Q: What surface does this 70-residue minibinder cover on its target, a flavin reductase like domain-containing protein from Pseudomonadota?

Target: MQTREAFRSAQRRLAATVAVITAGQGEDAVGITATAVTSVSMDPPSLLVCVNRAASLHAVVAATGRFRVTYLRADQPEVARSFSGGRPQAERFGSAGWRLDGDGGPALDEALAACVCELEEAVDFGTHTIFVGRVAQAETGDGRPLLYCDGVFGELAA

Starting binder: MTKEEKIESQIKKLVRAYRLFERGLRNGDKVSPKSLRLLEKSFLQNLAKLIALINGDDDDDDDDDIAFFD

A model of the two together, with the target as the first chain:
């Protein structure tokens, strides 16, 4: 109990880049806002994401074997917020800028960066699955990263 | 969210997870054993979460659902 609360408090102190992880197409499209994304290797290019097994994203990635990681710009905190709460998945993509036919999952116009991933490995631990994705395609855009720290969206200082 | 709203949201998640798992079972030649196991885990965890919400045992809400620990 005390360790769990102390860990949560410690983890909230860490500044993290904000991403949206998407999967599926059309009416099956889902997404979550996440900070548990990290690079793994350059050979092959790879990253991992940590996904709660109860999240709709988990089941869709398990079914398709593909997902997209979209890194947000500092001026896009409302995109991050659109995946909060209990809103239906279709409403989460309703703002302008999402194309539901993107490879690996819905694609955001004007993102900081994006990676299309093929699922290579899945490791279960606790309540989450670690999905290791091989990066099939990557692209970068303009801007500076959106950060999250202590429950607040932020940005890099100039 | 109210308890009722949490239960409704969780039912939607469970139904989606069930559909994907059931579809995977029907199309077993097209879905790897690994994918089927992941789909099963997603379904079972969503079922367990719904039961906990109904019983009032789940205090694991998503107040900070943007963070890793939600």
């Amino acid at each position: 109990m005390q360790t769990r609360e102390a860990f949560r408090s410690a983890q909230r102190r860490l500044a993290a880049t904000v991403a949206v992880i998407t999967a599926g197409q059309g009416e099956d499209a889902v997404g979550i806002t996440a900070t548990a994304v990290t690079s793994v290797s350059m050979d092959p290019p790879s990253l991992l994401v940590c996904v709660n097994r109860a999240a709709s994203l988990h089941a869709v990635v398990a079914a398709t074997g593909r997902f997209r990681v979209t890194y947000l710009r500092a001026d896009q905190p409302e995109v991050a917020r659109s995946f909060s709460g209990g809103r239906p998945q279709a409403e989460r993509f309703g703002s302008a800028g999402w194309r539901l036919d993107g490879d690996g999952g819905p694609a955001l116009d004007e993102a900081l960066a994006a990676c299309v991933c093929e699922l290579e490995e899945a490791v279960d631990f606790g309540t989450h699955t670690i999905f290791v994705g091989r990066v099939a395609q990557a692209e970068t855009g303009d801007g500076r990263p959106l950060l999250y720290c202590d429950g607040v969206f932020g940005e890099l200082a100039a | 969210m109210t308890k009722e709203e949490k239960i409704e949201s969780q039912i939607k998640k469970l139904v989606r997870a069930y559909r994907l798992f059931e579809r995977g079972l029907r199309n077993g030649d097209k879905v790897s054993p690994k994918s089927l196991r992941l789909l099963e885990k997603s379904f079972l965890q969503n079922l367990a979460k719904l039961i906990a919400l109904i019983n009032g045992d789940d205090d694991d809400d998503d107040d900070d659902d943007i963070a890793f620990f939600d």

A: Two binder helices cover an alanine-rich target helix and neighboring strands and loops, and an acidic tail extends beyond them. Every structure here is a model, and every gain, loss or tie is a computational estimate.

Q: The starting binder is the first reference, the design to beat. How do Leu20→Tyr and Asp62→His compare?

A: The candidate ranks about the same, so the reference stays. In the first helix, Tyr20 keeps leucine's packing on target Ala59 and Val60 and adds Ala63, while binder Leu39 and Ser42 lose some packing. Tail position 62 has no steady partner either way.

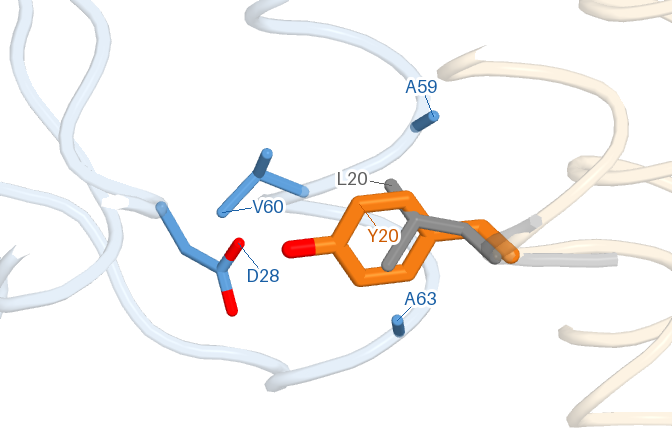
Leu20→Tyr beside target Ala59, Val60 and Ala63, with the old side chain gray, the new orange and target residues blue. These views use one predicted model apiece and draw its polar contacts as dashes; the description keeps to bonds found in a majority of the models.

Q: What about Lys13→Leu with Asn46→Trp?

A: The pair is expected to hurt, and no reliable placement emerges. Lys13 only grazes the target, but Asn46, in the second helix, hydrogen-bonds to the backbone of target Ala54. Tryptophan may be too bulky there.

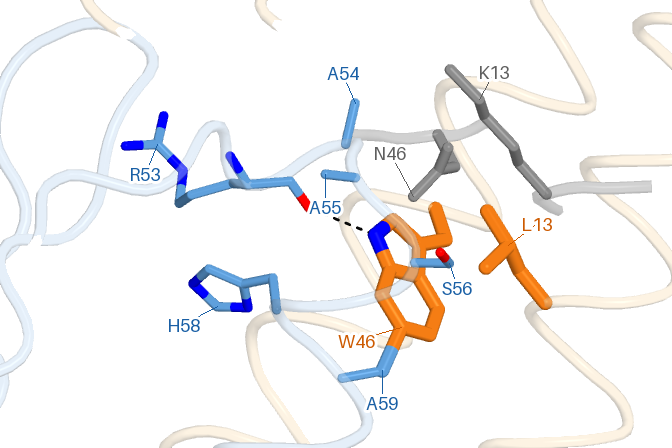
Asn46→Trp and Lys13→Leu near target Ala54 and Ser56.

Q: And Ser42→Trp with Asp64→Val?

A: The calculation disfavors them, leaving the binder's position uncertain. Ser42 sits against target Ala59 and hydrogen-bonds to the Arg53 backbone, a spot probably too tight for a large ring. Tail residue Asp64 has no steady contact to lose.

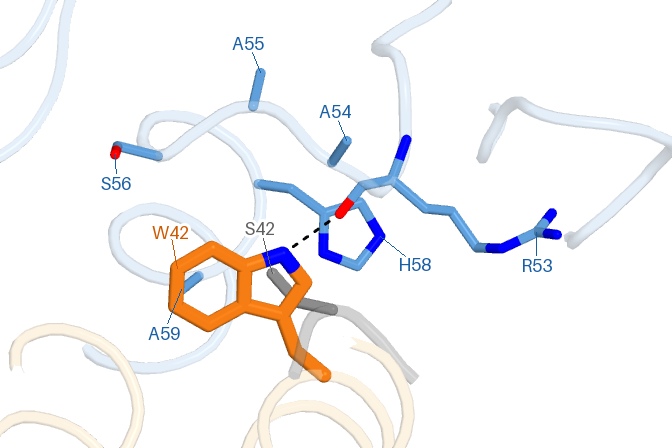
Ser42→Trp near target Arg53 and Ala59.

Q: How do Lys34→Gln and Asp70→Phe fare?

A: They rank better and form the new reference. Position 34, in the second helix, gives up its salt bridge to target Glu121, while Phe70 gives the tail's end packing on target Phe7, Arg8 and Gln11. The pose shifts and binder Asp65 gains contacts too, so neither replacement can take sole credit.

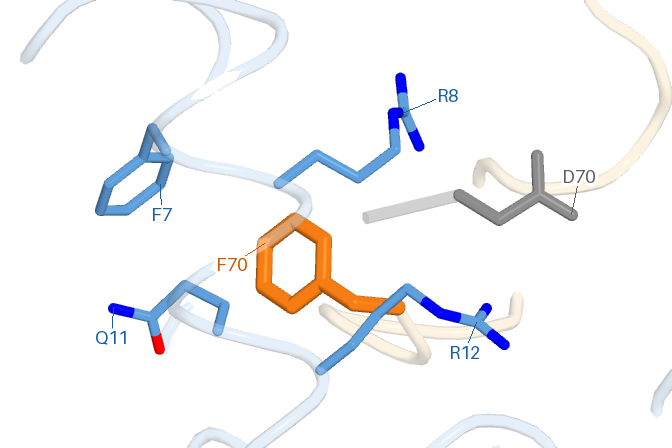
Asp70→Phe near target Phe7, Arg8 and Gln11, with the old binder laid onto the new pose.

Q: What comes of Gln34→Arg and Phe68→Leu?

A: The ranking hardly moves, and neither is kept. Arg34 packs on target Leu119 and hydrogen-bonds to the Glu120 backbone, both of which glutamine only brushes. Leu68 trades a faint touch on target Thr35 for packing on Thr33, Ala34 and Tyr148. Added contacts need not improve a design.

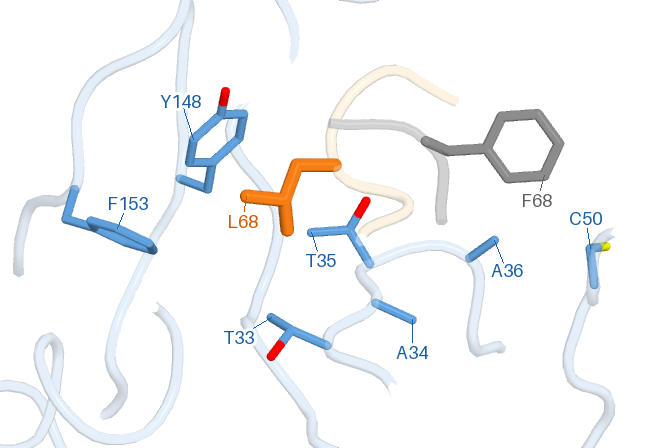
Phe68→Leu near target Thr33, Ala34 and Tyr148.

Q: And Arg16→Leu with Lys41→Gln?

A: This candidate is strongly favored by the calculation and becomes the reference. Leu16 gives up arginine's hydrogen bond to the target Asp28 backbone and lies lightly against Val30 and Val60. Gln41 still packs on target Arg53, with a hydrogen bond to Asp124 in place of the salt bridge. Removing positive charge beside Arg53 and the nonpolar valines may help, though the two effects cannot be separated.

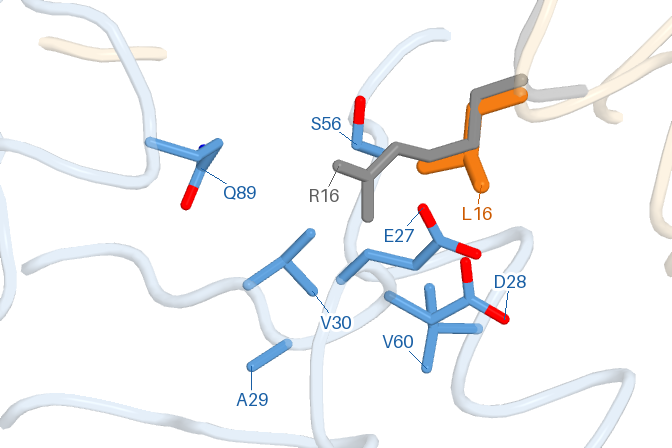
Arg16→Leu near target Asp28, Val30 and Val60.

Q: What happens with Arg37→Val and Gln45→Leu?

A: They rank worse. Leu45 packs on target Arg53 and Ala54 just as glutamine does, but Val37 loses the salt bridge to target Asp124, and nearby second-helix packing thins. The lost charge pair is a plausible cause.

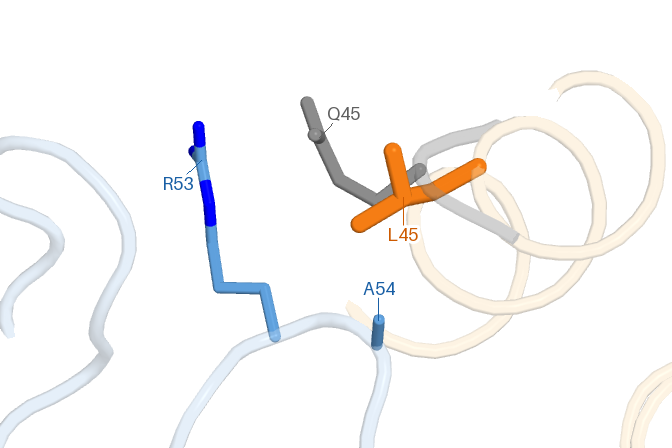
Gln45→Leu beside target Arg53 and Ala54.

Q: How about Asp64→Ala and Phe68→Glu?

A: They are expected to make little difference, so the reference holds. Ala64 gains packing on target Ala54, and Glu68 moves from the edge of Thr35 to His128. The tail seems to swap one loose arrangement for another.

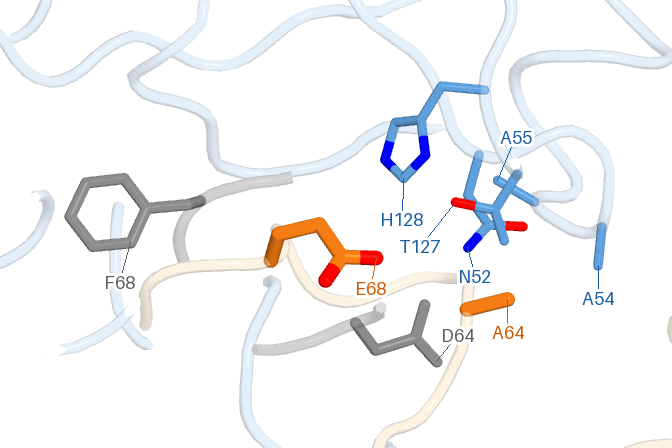
Asp64→Ala and Phe68→Glu near target Ala54 and His128, with the old binder laid onto the new pose.

Q: And Phe68→Glu paired with Ser9→Tyr?

A: The calculation is indifferent, and both are set aside. In the first helix, Tyr9 packs on target Gly86 and hydrogen-bonds to Arg92, where serine has no steady partner. Glu68 only skims target Asn52 and His128. These contacts do not explain the tie.

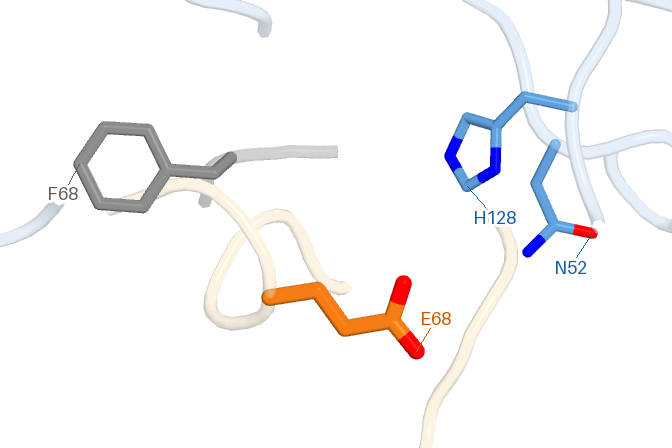
Phe68→Glu near target Asn52 and His128, with the old binder laid onto the new pose.

Q: Where do Leu20→Lys and Asp63→Gly land?

A: Far worse in the ranking. Lys20 gains a salt bridge to target Asp28 and still lies on Ala59 and Val60, but loses Ala63. A charge on this nonpolar patch is probably costly. Gly63 gives up only a slight touch on target Asn52.

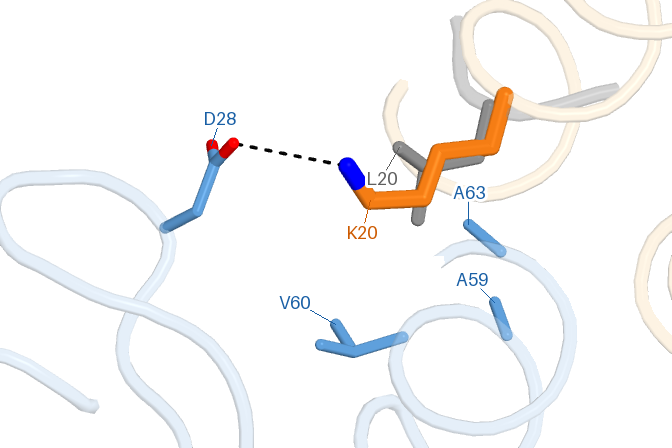
Leu20→Lys near target Asp28, Ala59, Val60 and Ala63.

Q: What about Ser9→Tyr with Gln34→Met?

A: These are expected to help, and both enter the reference. Tyr9 again reaches target Gly86 and Arg92. Met34 exchanges glutamine's hydrogen bond and packing at target Ala122 for packing on Leu119 and Glu121, which may suit its flexible, nonpolar chain. Binder Lys13 also gains a hydrogen bond to the target Ala54 backbone. Neither replacement appears alone, so the credit stays with the pair.

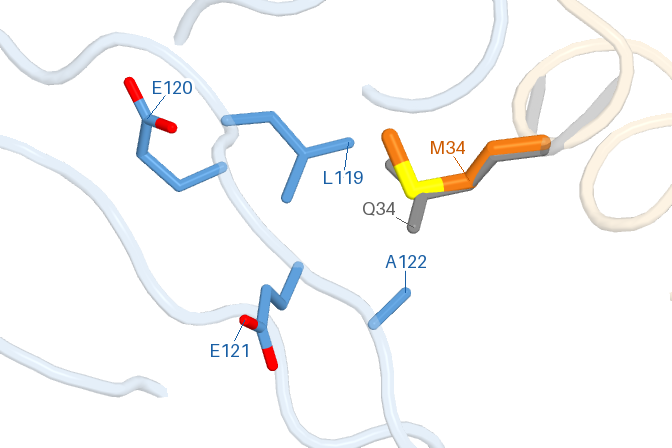
Gln34→Met beside target Leu119, Glu121 and Ala122.

Q: And Leu20→Val with Leu38→Ala?

A: The calculation strongly disfavors them and finds no dependable pose. Leu20 covers target Ala59, Val60 and Ala63, while Leu38 fits among His58, Ala62, Ala122 and Phe131. Shortening both probably hollows out the hydrophobic center of the interface.

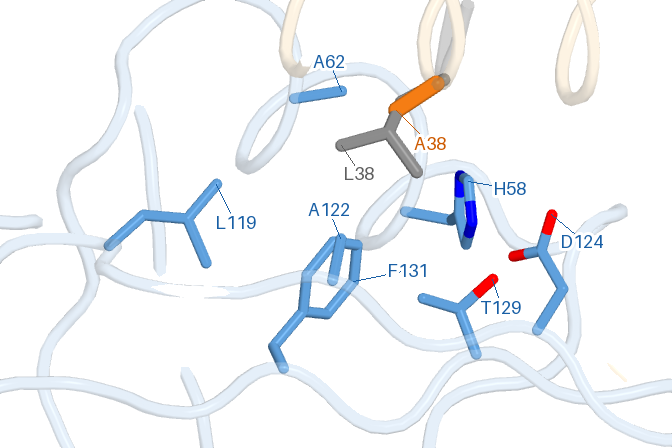
Leu38→Ala near target His58, Ala62, Ala122 and Phe131.

Q: How do Arg19→Glu and Phe70→Arg compare?

A: They rank level with the reference, which stays. Glu19 loses the salt bridge to target Asp28, suggesting that bridge is dispensable. Phe70 has no steady contact in this reference, and Arg70 only brushes target Arg8, Arg12 and Tyr148 as the pose shifts.

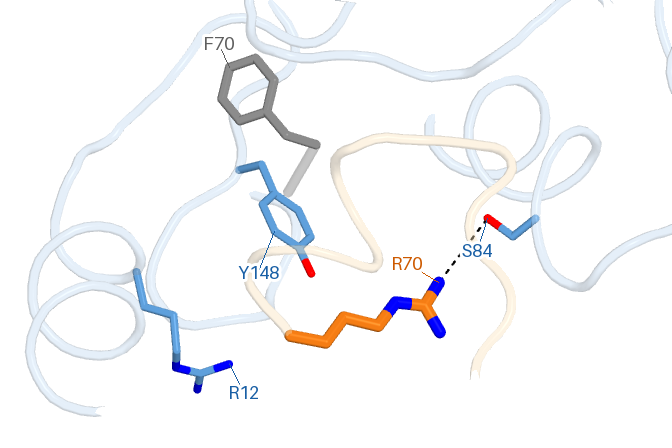
Phe70→Arg near target Arg12 and Tyr148, with the old binder laid onto the new pose.

Q: What of Leu39→Lys and Phe68→Leu?

A: They are expected to hurt greatly. Lys39 loses target Ala59 and brings a charge to Ala62 and Ala63. In this reference, Phe68 nestles among target Val18, Thr33, Thr35, Tyr148 and Phe153, whereas Leu68 holds nothing steadily. Either loss could matter, since the earlier tie with Leu68 involves a differently placed tail.

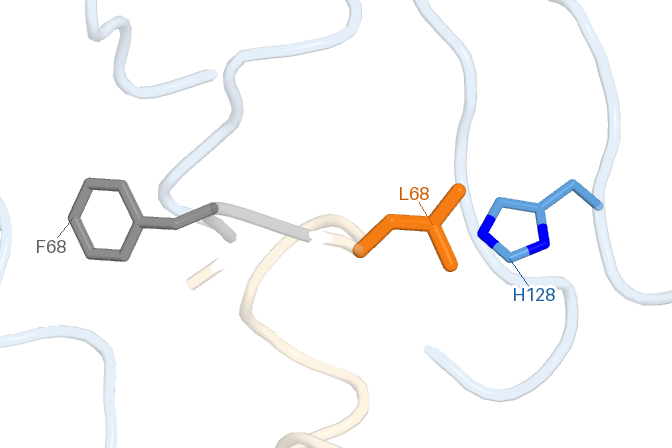
Phe68→Leu with target His128, the old binder laid onto the new pose.

Q: And Asn46→Trp with Phe70→Leu?

A: This candidate ranks far worse, with no trustworthy placement. Phe70 has no steady partner to lose, while Asn46 hydrogen-bonds to the target Ala54 backbone. Both candidates carrying Trp46 lose their pose, which points toward crowding there.

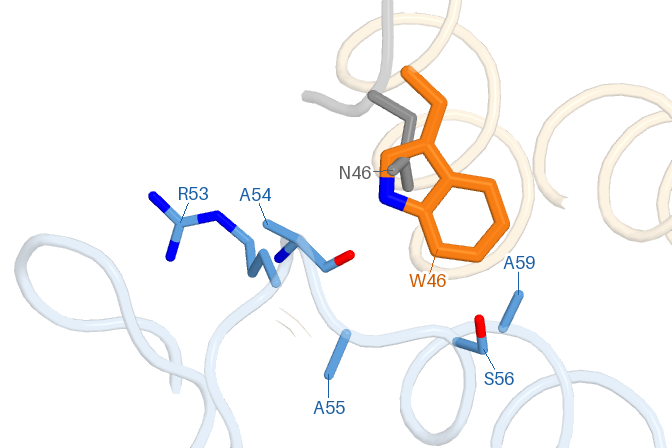
Asn46→Trp near target Ala54 and Ala55.

Q: What do Asp65→Glu and Phe69→Trp do?

A: Their expected effect is neutral, and neither is kept. The longer Glu65 gains packing on target Ala55 and hydrogen bonds to Ser56, while Trp69 loses phenylalanine's packing on target Tyr148. Gain and loss may cancel.

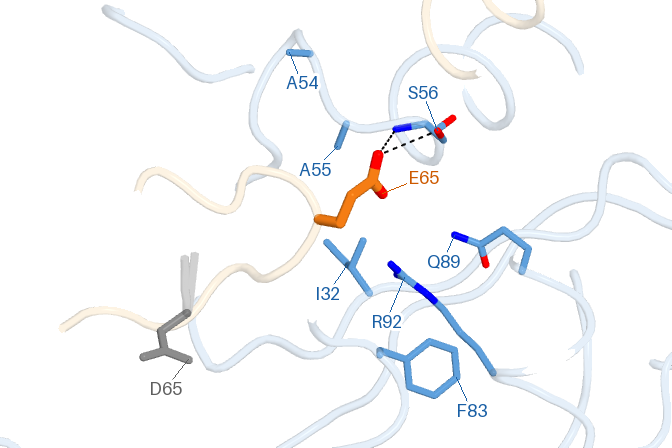
Asp65→Glu near target Ala55 and Ser56, with the old binder laid onto the new pose.

Q: How about Leu20→Lys with Leu38→Thr?

A: The pair is heavily disfavored by the calculation. Lys20 again pairs with target Asp28, but loses Ala59 and Val60. The smaller, polar Thr38 keeps target Ala62 and Phe131 while losing His58 and Ala122. The salt bridge seems a poor exchange for nonpolar packing.

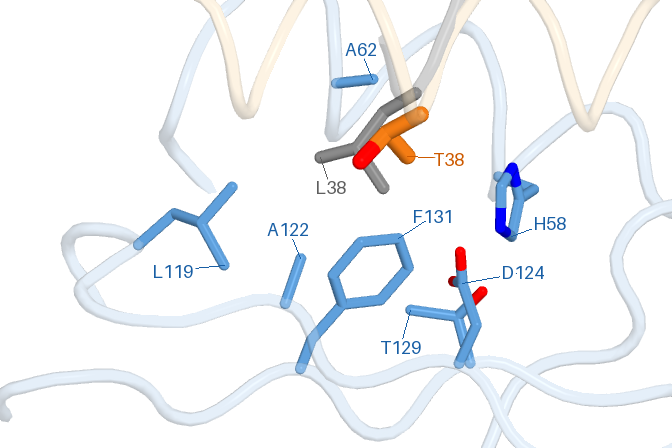
Leu38→Thr near target His58, Ala62, Ala122 and Phe131.

Q: And Ala17→Pro with Ser42→Thr?

A: These rank far worse, and the pose becomes uncertain. Ala17 only grazes target Ala59, but proline may disrupt the first helix. Ser42 hydrogen-bonds to target His58 and the Ala59 backbone, where even an extra methyl might crowd. Either could be responsible.

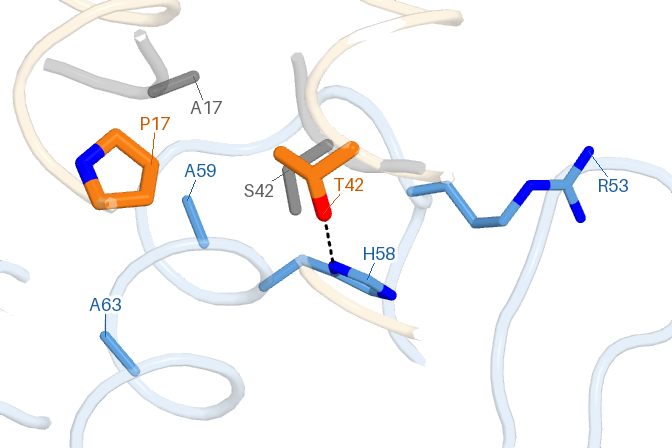
Ser42→Thr and Ala17→Pro near target His58 and Ala59.

Q: What about Arg37→Met and Leu39→Ile?

A: A large drop in rank follows. Met37 loses the salt bridge to target Asp124, and Ile39 keeps Ala62 and Ala63 but misses Ala59. Both losses echo earlier setbacks, hinting that charge matters at binder position 37 and shape at 39, though neither is isolated.

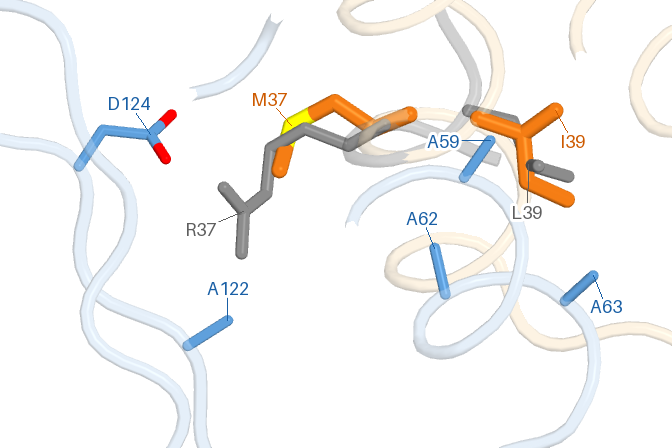
Leu39→Ile and Arg37→Met near target Ala59, Ala62, Ala63 and Asp124.

Q: Which design is best overall?

A: The one carrying Ser9→Tyr, Arg16→Leu, Lys34→Met, Lys41→Gln and Asp70→Phe. It ranks far better than the start, with a confidently predicted interface.

Final binder: MTKEEKIEYQIKKLVLAYRLFERGLRNGDKVSPMSLRLLEQSFLQNLAKLIALINGDDDDDDDDDIAFFF

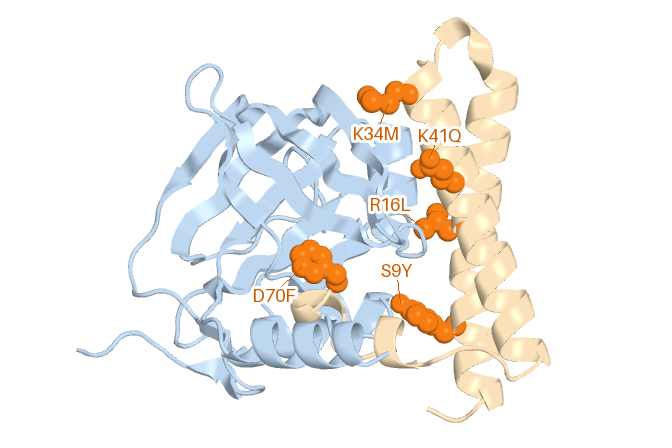
The final complex, with the target pale blue, the binder pale orange and side chains that differ from the start as orange spheres.

Q: What does this target want from a binder?

A: The predictions favor leucines at binder positions 20, 38 and 39, covering the target helix from His58 to Ala63 and reaching Phe131. Tyrosine appears tolerated at 20. Beside this core, they favor small polar Ser42 and Asn46 for hydrogen bonds to the target backbone, and Arg37 opposite target Asp124.

At the edges, the favored pairs are uncharged Leu16 with Gln41, and aromatic Tyr9 with nonpolar Met34. The tail is more forgiving and its placement varies, though Phe68 finishes in a largely hydrophobic pocket by target Tyr148 and Phe153.

Since replacements come in pairs, each warning is an inference. The predictions argue against charging or shrinking the core leucines, isoleucine at 39, larger side chains at 42 or 46, removing the charge at 37, and proline within the first helix.